Substitutions in an antibody Fv against a YgdI/YgdR-like lipoprotein

The target is a YgdI/YgdR-like SH3-like domain-containing lipoprotein from a Gammaproteobacteria bacterium, and the binder is an antibody Fv. All structures and binding effects here are computed, not measured. Residues are numbered sequentially along each chain.

Target sequence: MTKKLSFALLSLLLLSACTNYFSQYRTVYRIETTDGHRYYSSRQPSLNKSAGIYEIKDLDGNEYRIKQDLIYKVEKYKHKK

Starting design: VH: EVQLVQSGGGLVKPGGSLRLSCAASGITFSSYKMSWVRQAPGKGLEWVSVIFPGGNTYYADSVKGRFTISRDNSKNTLYLQMNSLRAEDTAVYYCARDIRRVNDDDDFDYWGQGTLVTVSS VL: DIQMTQSPSSLSASVGDRVTITCRASQSDDDYLNWYQQKPGKAPKLLIYAIDNLQSGVPSRFSGSGSETEFTLTISSLHPDDFATYYCQQDFGSTRGTFGQGTKVEIK

Modelled complex:
């Protein structure tokens, strides 16, 4: 009983610390085209394989549809809020 | 194997011109960003120019209007045309192929061995 | 133009030491940054791309972090092979690929 309760309390403290840590950062995806244009998104771009098109929703909520062969790089990184 | 082989350097007087070449083998050249980076003797790296696969080019302010980056995809070769050369253009010039990473695939940067350009009276 | 300032410009450290190199951008318009290593007489090579992404084949003792105007490269435990000069670079994208002035790491 006491060991299980202590483990549950420690687990809650660890979960709370992890949640607080991740709330300080967000993942950003930078999508760069073959012309050098850049898009910044909070989500990985979606590939519609049958259409050959990436679908991108940027940080402002604007949506773009870009031919797959025009995408040069997709890179993700942590950005401190 | 992938190689970037540079040529075209040398000694030139101020106001003169040189064309640097960077021939690639064993890689897909046309789908990559290619750049020129220089390093004056005993100094750090200085970015010079980049050409994107789509054809757009960008230059450092110090060379804008004097240098022209171009590529010939049929010869798998990158060029830097340098005009109106100045003493401060003296450096080892590197060509480089940038990484291209769309999915989780690995890719590597490739650099030429460098070509010395000396601008001196 | 964005100016990239590295500190320190040089350091001496022992094998096994933790080394931290800082790069500061003069503006925060783009907080995307790469790190390169250069050994004497050789071309540079990519270590870290996009702030915190370890390039393939680079030892896990190297790491990057930062945001906005301040970025760090960390070597958690210095190896003799890590004797080199390190450069930060703003990525080429829609802006210039400006390098920091470099940090020379010497092994005691």
């Amino acid at each position: 009983m006491t060991k299980k309760l202590s483990f549950a309390l420690l687990s809650l403290l660890l979960l709370s610390a992890c949640t607080n840590y991740f709330s300080q950062y967000r993942t950003v995806y930078r999508i760069e085209t073959t012309d050098g244009h850049r898009y910044y998104s909070s989500r990985q771009p979606s590939l519609n394989k049958s259409a050959g098109i990436y679908e991108i929703k940027d940080l402002d909520g604007n949506e773009y549809r870009i031919k797959q062969d025009l995408i040069y790089k997709v890179e993700k990184y942590k950005h401190k809020k | 194997e992938v190689q970037l082989v540079q040529s075209g350097g040398g000694l030139v007087k101020p106001g003169g011109s040189l064309r640097l070449s960077c021939a690639a083998s064993g890689i897909t050249f046309s789908s990559y960003k290619m750049s020129w980076v220089r390093q004056a003797p005993g100094k750090g790296l200085e970015w010079v120019s980049v050409i994107f696969p789509g054809g757009n080019t960008y230059y450092a302010d110090s060379v804008k209007g004097r240098f022209t980056i171009s590529r010939d995809n049929s010869k798998n070769t990158l060029y830097l045309q340098m005009n109106s050369l100045r003493a401060e253009d003296t450096a080892v010039y590197y060509c480089a192929r940038d990484i291209r990473r769309v999915n989780d695939d690995d890719d590597f940067d490739y650099w030429g061995q460098g070509t010395l350009v000396t601008v001196s009276s | 133009d964005i100016q990239m300032t590295q500190s320190p410009s040089s350091l001496s450290a022992s094998v096994g030491d933790r080394v931290t190199i800082t790069c500061r951008a003069s503006q925060s318009d783009d907080d995307y940054l790469n790190w390169y290593q250069q050994k004497p007489g050789k071309a540079p090579k990519l270590l870290i791309y996009a702030i915190d992404n370890l390039q393939s084949g680079v030892p896990s003792r190297f790491s990057g972090s930062g945001s906005e105007t301040e970025f760090t490269l960390t070597i958690s435990s210095l190896h003799p092979d890590d004797f080199a000069t390190y450069y930060c670079q703003q990525d080429f994208g829609s802006t210039r690929g400006t390098f920091g002035q470099g940090t020379k790491v010497e092994i005691k």

The starting design sits across several target strands and a neighboring loop. Heavy-chain CDR-H2 covers the loop at target T34 to G36, heavy-chain K33 pairs with target E32, and CDR-H3 runs along target I71 to V74, largely through backbone hydrogen bonds. The light chain continues over target E75 to H79, with light-chain Y32 lying on target R30, E75 and Y77. Light-chain D91 forms salt bridges with target R30 and R38.

The first mutant, heavy-chain F52H, leaves predicted affinity about the same. The CDR-H2 phenylalanine rests against target E32, T34, D35 and G36, whereas histidine only grazes them. A smaller flat ring seems adequate, and new contacts from light-chain D30 to target Y40 and light-chain S94 to target G36 may offset the looser fit. The starting design remains the best design so far.

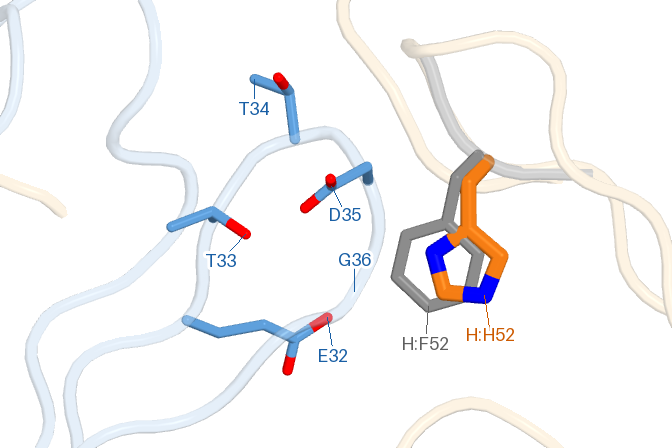
Heavy-chain F52H beside target E32 to G36, with the old side chain in gray, the new one in orange and target residues in blue. These views use one predicted model apiece and draw its polar contacts as dashes; the description keeps to bonds found in a majority of the models.

With heavy-chain F52D, predicted affinity is lower. Aspartate keeps contact only with target D35. It probably covers too little of the loop, and it brings a negative charge toward an already acidic patch.

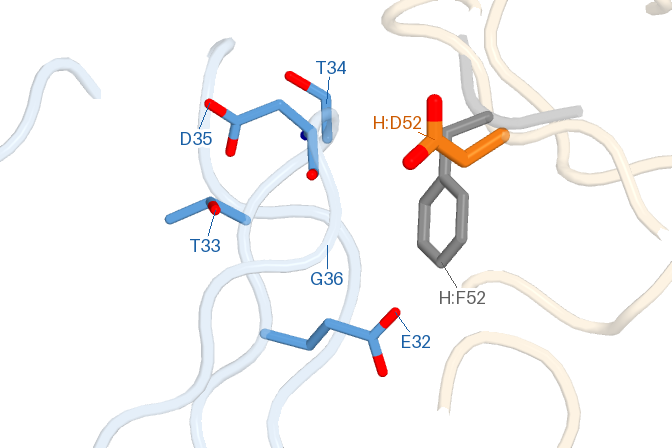
Heavy-chain F52D with target E32, T34, D35 and G36.

Heavy-chain R100V, light-chain D30E and light-chain Y32K together are expected to hurt badly. Beforehand, heavy-chain R100 lies against target Y72 and bonds to the backbone of target I71, light-chain Y32 bonds to target E75, and light-chain D30 just brushes target Y40. The mutant has no reliable modelled placement, so there are no new contacts to compare and no single substitution can be blamed.

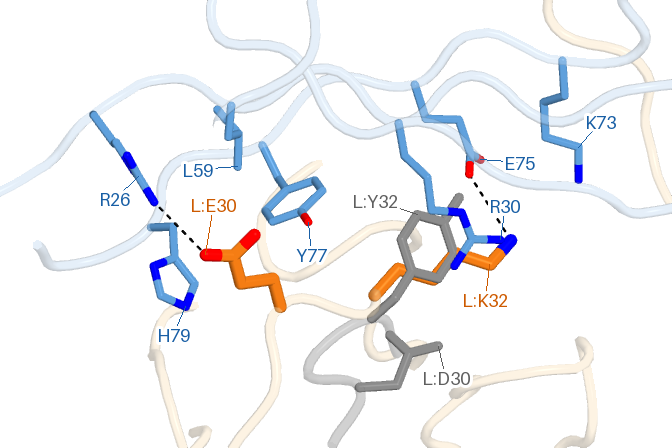
Light-chain Y32K and D30E near target R30, E75, Y77 and H79.

Combining heavy-chain K33A, heavy-chain V102W and light-chain Y32N makes little difference to predicted affinity. The alanine gives up the salt bridge to target E32 but keeps the contacts with target Y72, and light-chain R96 pairs with target E32 instead. The tryptophan stays on target Y54 and I71, trading target Y72 for V74. The asparagine still reaches target E75 and Y77. Gains and losses may cancel, and the set is not kept.

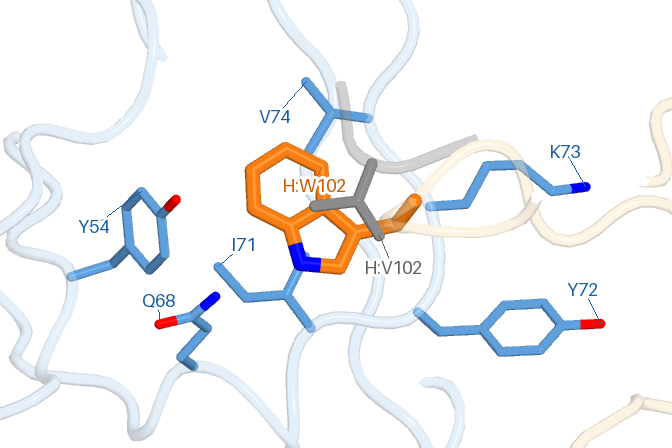
Heavy-chain V102W with target Y54, I71, Y72 and V74.

Heavy-chain D98P, in CDR-H3, is expected to hurt. The salt bridge to target K73 disappears, and proline makes only glancing contact with target Y72. Neighboring heavy-chain I99 loses its backbone hydrogen bond to target Y72, although heavy-chain R100 gains a bond to that residue. Proline is rigid and has no backbone NH, which may suit a loop that binds through its main chain poorly.

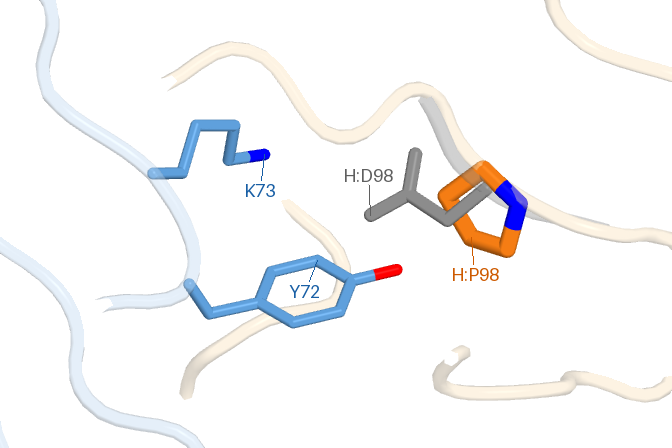
Heavy-chain D98P next to target Y72 and K73.

Predicted affinity is much lower for heavy-chain F52K. The phenylalanine's contacts with the target loop give way to a complex that cannot be modelled with confidence. Lysine might seem a match for target E32 and D35, but with both charges now faring poorly, the likelier need here is a flat, uncharged surface.

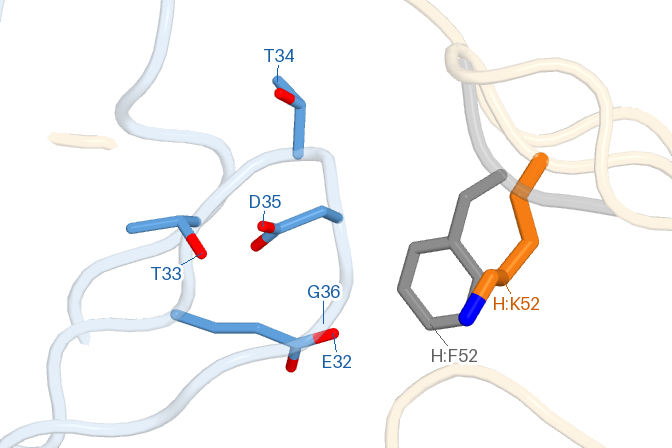
Heavy-chain F52K with target E32, T34, D35 and G36.

Heavy-chain P53M has no clear effect on predicted affinity. Methionine lies against target T34 and Y72, as proline does. Heavy-chain G54 loses its backbone bond to target T34, while heavy-chain R101 gains a salt bridge to target E75. The longer side chain appears to bring no net benefit.

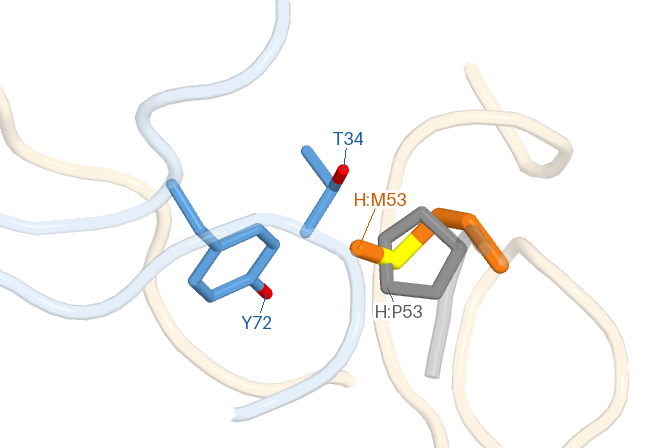
Heavy-chain P53M beside target T34 and Y72.

For heavy-chain D98I, predicted affinity is essentially unchanged. Isoleucine cannot pair with target K73, but its backbone bonds to target Y72 as heavy-chain I99 loses that bond. Heavy-chain R101 also gains bonds to target Y72 and E75. The salt bridge at position 98 therefore looks dispensable, which suggests that the cost of proline comes from its backbone. The starting design is still the best design so far.

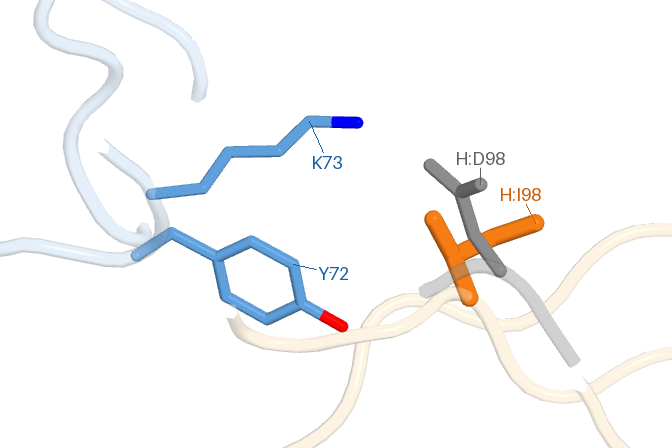
Heavy-chain D98I next to target Y72 and K73.

The mutant carrying heavy-chain D98Q, light-chain Y32R and light-chain N53M has lower predicted affinity. Glutamine, like isoleucine, exchanges the salt bridge for a backbone bond to target Y72. Arginine pairs with target E75, but it leaves target Y77 and sits close to the like charge of target R30. Methionine loses the asparagine's bond to the backbone of target K76. The light-chain substitutions are plausible causes, though neither is tested alone.

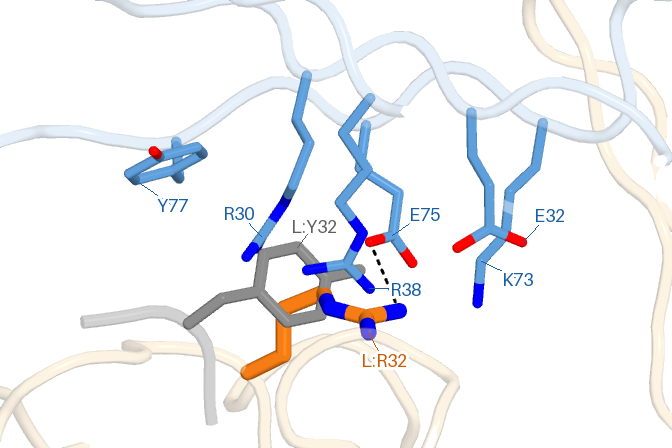
Light-chain Y32R among target R30, R38, E75 and Y77.

Heavy-chain F29I is expected to help. Neither side chain at this CDR-H1 position makes a lasting contact with the target, so direct contacts do not explain the result. A smaller residue may let nearby loops settle differently: heavy-chain D98 gains a backbone bond to target Y72, heavy-chain R100 bonds to the backbone of target D69, and heavy-chain N56 loses its bond to target D35. This mutant becomes the best design so far.

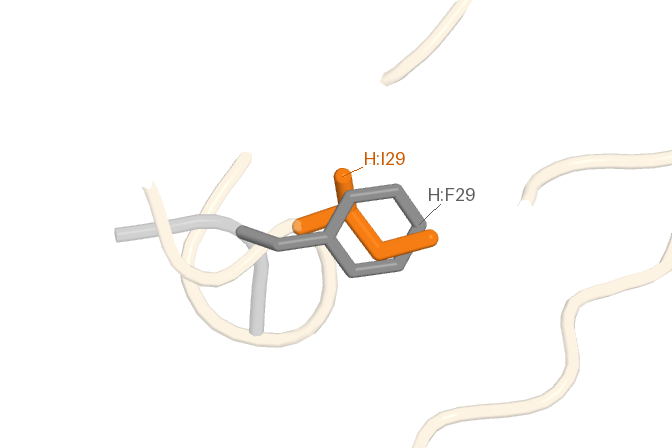
Heavy-chain F29I, with no target residue close enough to be drawn.

Adding heavy-chain F52R, light-chain D91Q and light-chain G93Y makes predicted affinity far lower. No dependable arrangement of the complex emerges. The set removes the ring from the target loop, takes away the acid that pairs with target R30 and R38, and adds bulk where glycine's backbone bonds to target R38. The result echoes heavy-chain F52K, but any of these substitutions could contribute.

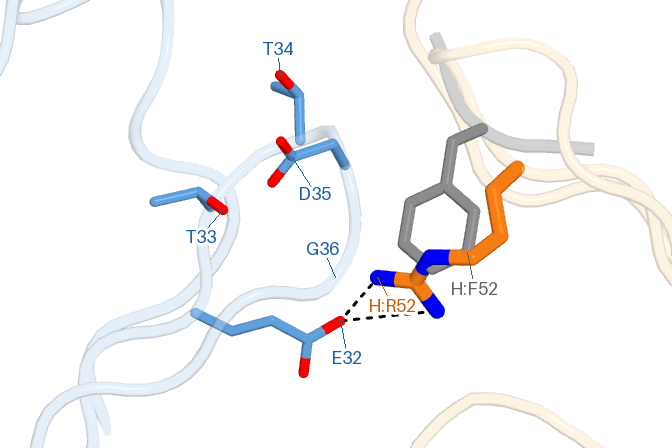
Heavy-chain F52R with target E32, T34, D35 and G36.

Light-chain G93Q, in CDR-L3, is about neutral for predicted affinity. Glycine's backbone bond to target R38 is replaced by a faint contact, and light-chain S94 comes off target G36. Those contacts seem to contribute little in this design, and the glycine stays.

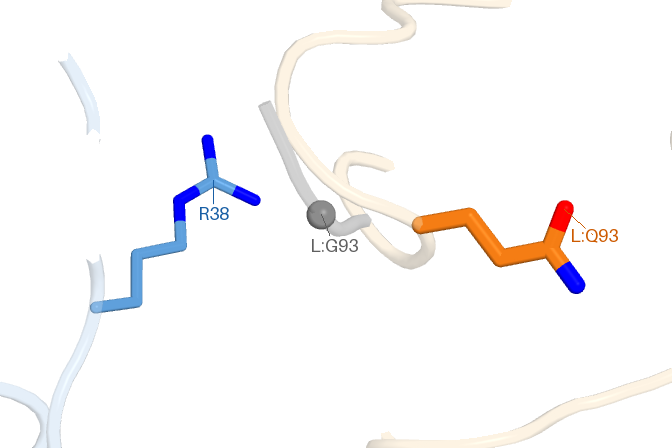
Light-chain G93Q beside target R38.

With heavy-chain G54A, predicted affinity is higher. Alanine keeps the backbone-to-backbone hydrogen bond with target T34 and adds packing against target D35, while heavy-chain N56 regains its bond to the backbone of target D35. The methyl group probably tightens the fit of CDR-H2 on this loop, outweighing contacts lost at light-chain G93 and S94. The best design so far now carries heavy-chain F29I and G54A.

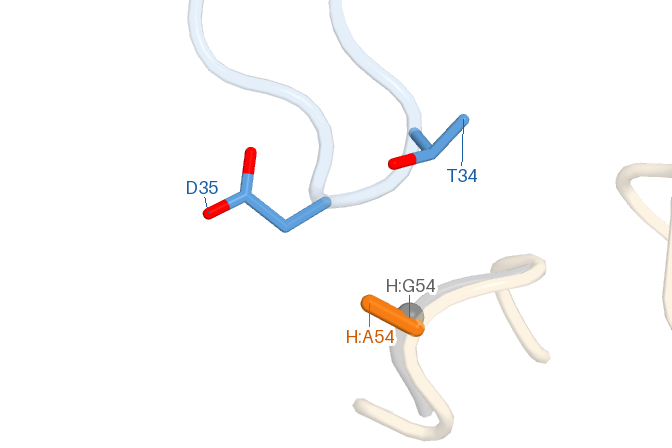
Heavy-chain G54A with target T34 and D35.

Light-chain G93N leaves predicted affinity roughly where it is. The glycine has no persistent target contact in this background, and asparagine only skims target R38. Light-chain D30 comes to rest on target Y40, with no evident payoff.

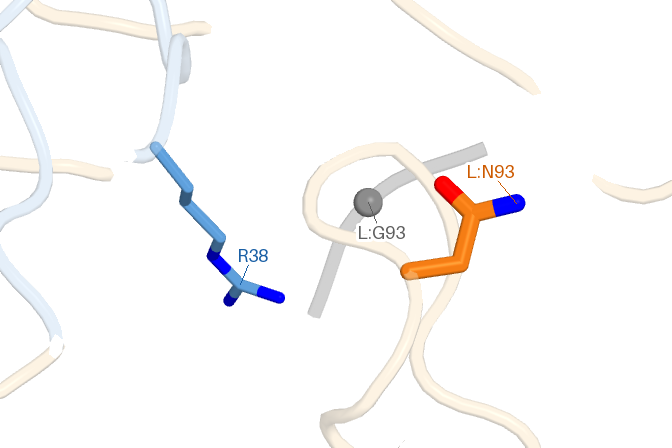
Light-chain G93N near target R38, with the old binder laid onto the new pose.

Heavy-chain N56S is expected to hurt. Asparagine both bonds to the backbone of target D35 and packs against that residue, whereas the shorter serine keeps only the bond. Heavy-chain F52 gains contact with target E32, apparently without making up the loss. As with heavy-chain G54A, covering target D35 seems to matter.

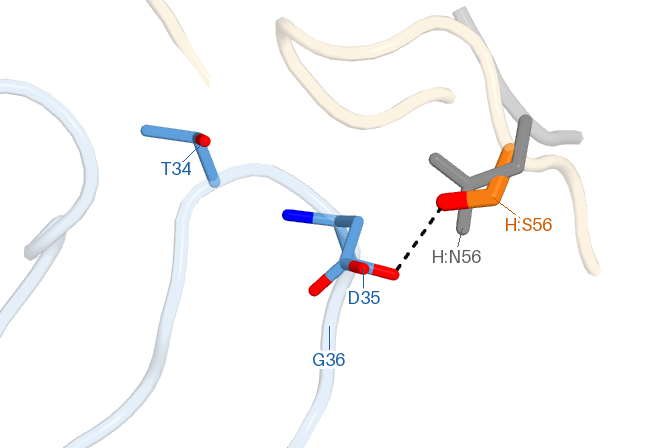
Heavy-chain N56S with target T34, D35 and G36.

Predicted affinity is higher with heavy-chain P53T, light-chain Y32T and light-chain S94P together. The heavy-chain threonine stays on target T34 but leaves target Y72. The light-chain threonine keeps target Y77 and exchanges tyrosine's hydrogen bond to target E75 for one to target R30. Proline packs against target G36 and R38, where serine has no stable contact. Light-chain D31 also gains a salt bridge to target R30, perhaps because the smaller neighbor makes room. The credit cannot be divided, and all three substitutions enter the best design so far.

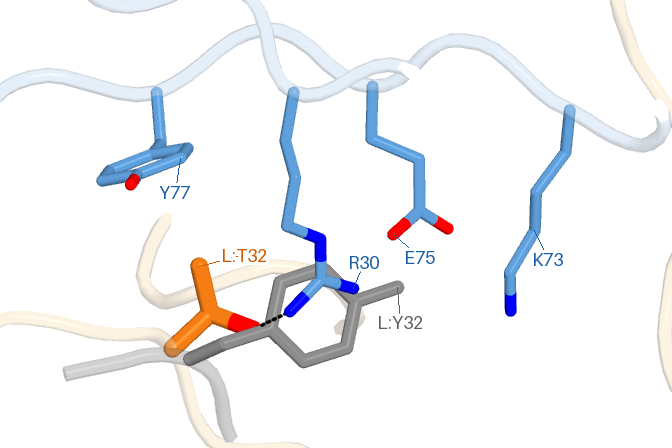
Light-chain Y32T with target R30, K73, E75 and Y77.

Heavy-chain R101N gives lower predicted affinity. The arginine's backbone pairs with the backbone of target V74. Asparagine still bonds to the backbone of that residue, but the main-chain pairing is gone. Heavy-chain R100 also loses its bond to target I71, and light-chain P94 lifts off target G36 and R38. A shift in CDR-H3 may be spreading across the interface.

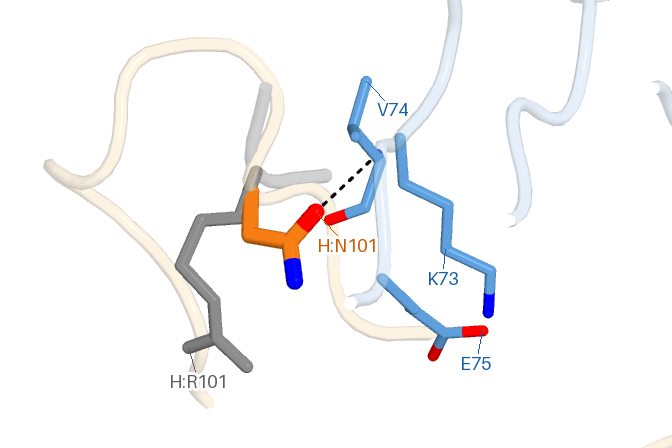
Heavy-chain R101N along target K73, V74 and E75.

Light-chain G93N, tried in this newer background, again produces no clear change in predicted affinity. Glycine's backbone bond to target R38 gives way to a marginal contact, and light-chain D31 loses its salt bridge to target R38. The contacts do not explain why these losses cost so little, and the substitution is not kept.

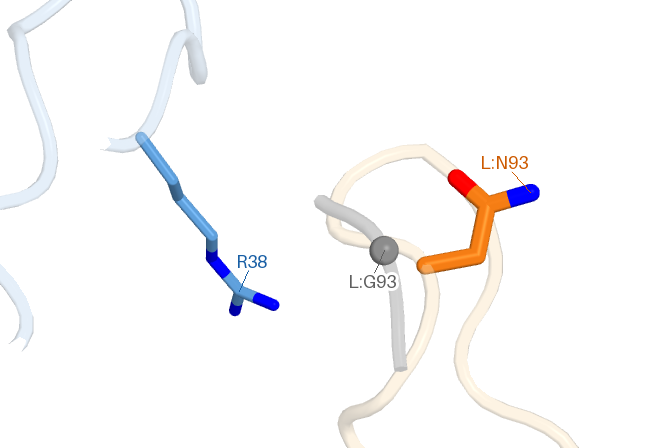
Light-chain G93N beside target R38.

The best design overall carries heavy-chain F29I, P53T and G54A with light-chain Y32T and S94P. Its predicted affinity is much higher than that of the starting design, and its interface is modelled with confidence.

Final design: VH: EVQLVQSGGGLVKPGGSLRLSCAASGITISSYKMSWVRQAPGKGLEWVSVIFTAGNTYYADSVKGRFTISRDNSKNTLYLQMNSLRAEDTAVYYCARDIRRVNDDDDFDYWGQGTLVTVSS VL: DIQMTQSPSSLSASVGDRVTITCRASQSDDDTLNWYQQKPGKAPKLLIYAIDNLQSGVPSRFSGSGSETEFTLTISSLHPDDFATYYCQQDFGPTRGTFGQGTKVEIK

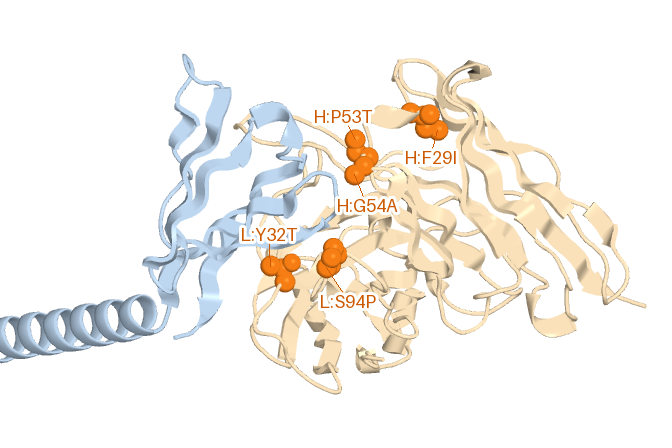
The whole final complex, with the target in pale blue, the binder in pale orange and the side chains that differ from the start as orange spheres.

At the target loop from T34 to G36, the predictions favor close, uncharged cover: a flat ring at heavy-chain 52, alanine over glycine at heavy-chain 54, and asparagine over serine at heavy-chain 56. Along target I71 to V74, they favor a CDR-H3 that keeps its backbone hydrogen bonds, with arginine at heavy-chain 101. The salt bridge from heavy-chain 98 appears optional. Behind the interface, isoleucine is preferred to phenylalanine at heavy-chain 29.

In the best model, basic target R30 and R38 are met by the acids at light-chain 31 and 91. A small polar residue at light-chain 32 and proline at light-chain 94 suit this region, though that evidence comes only from combined substitutions. Light-chain 93 accepts asparagine or glutamine without predicted gain. The predictions argue against a charged residue at heavy-chain 52 and proline at heavy-chain 98 and, less certainly, against a long basic side chain at light-chain 32, close to target R30.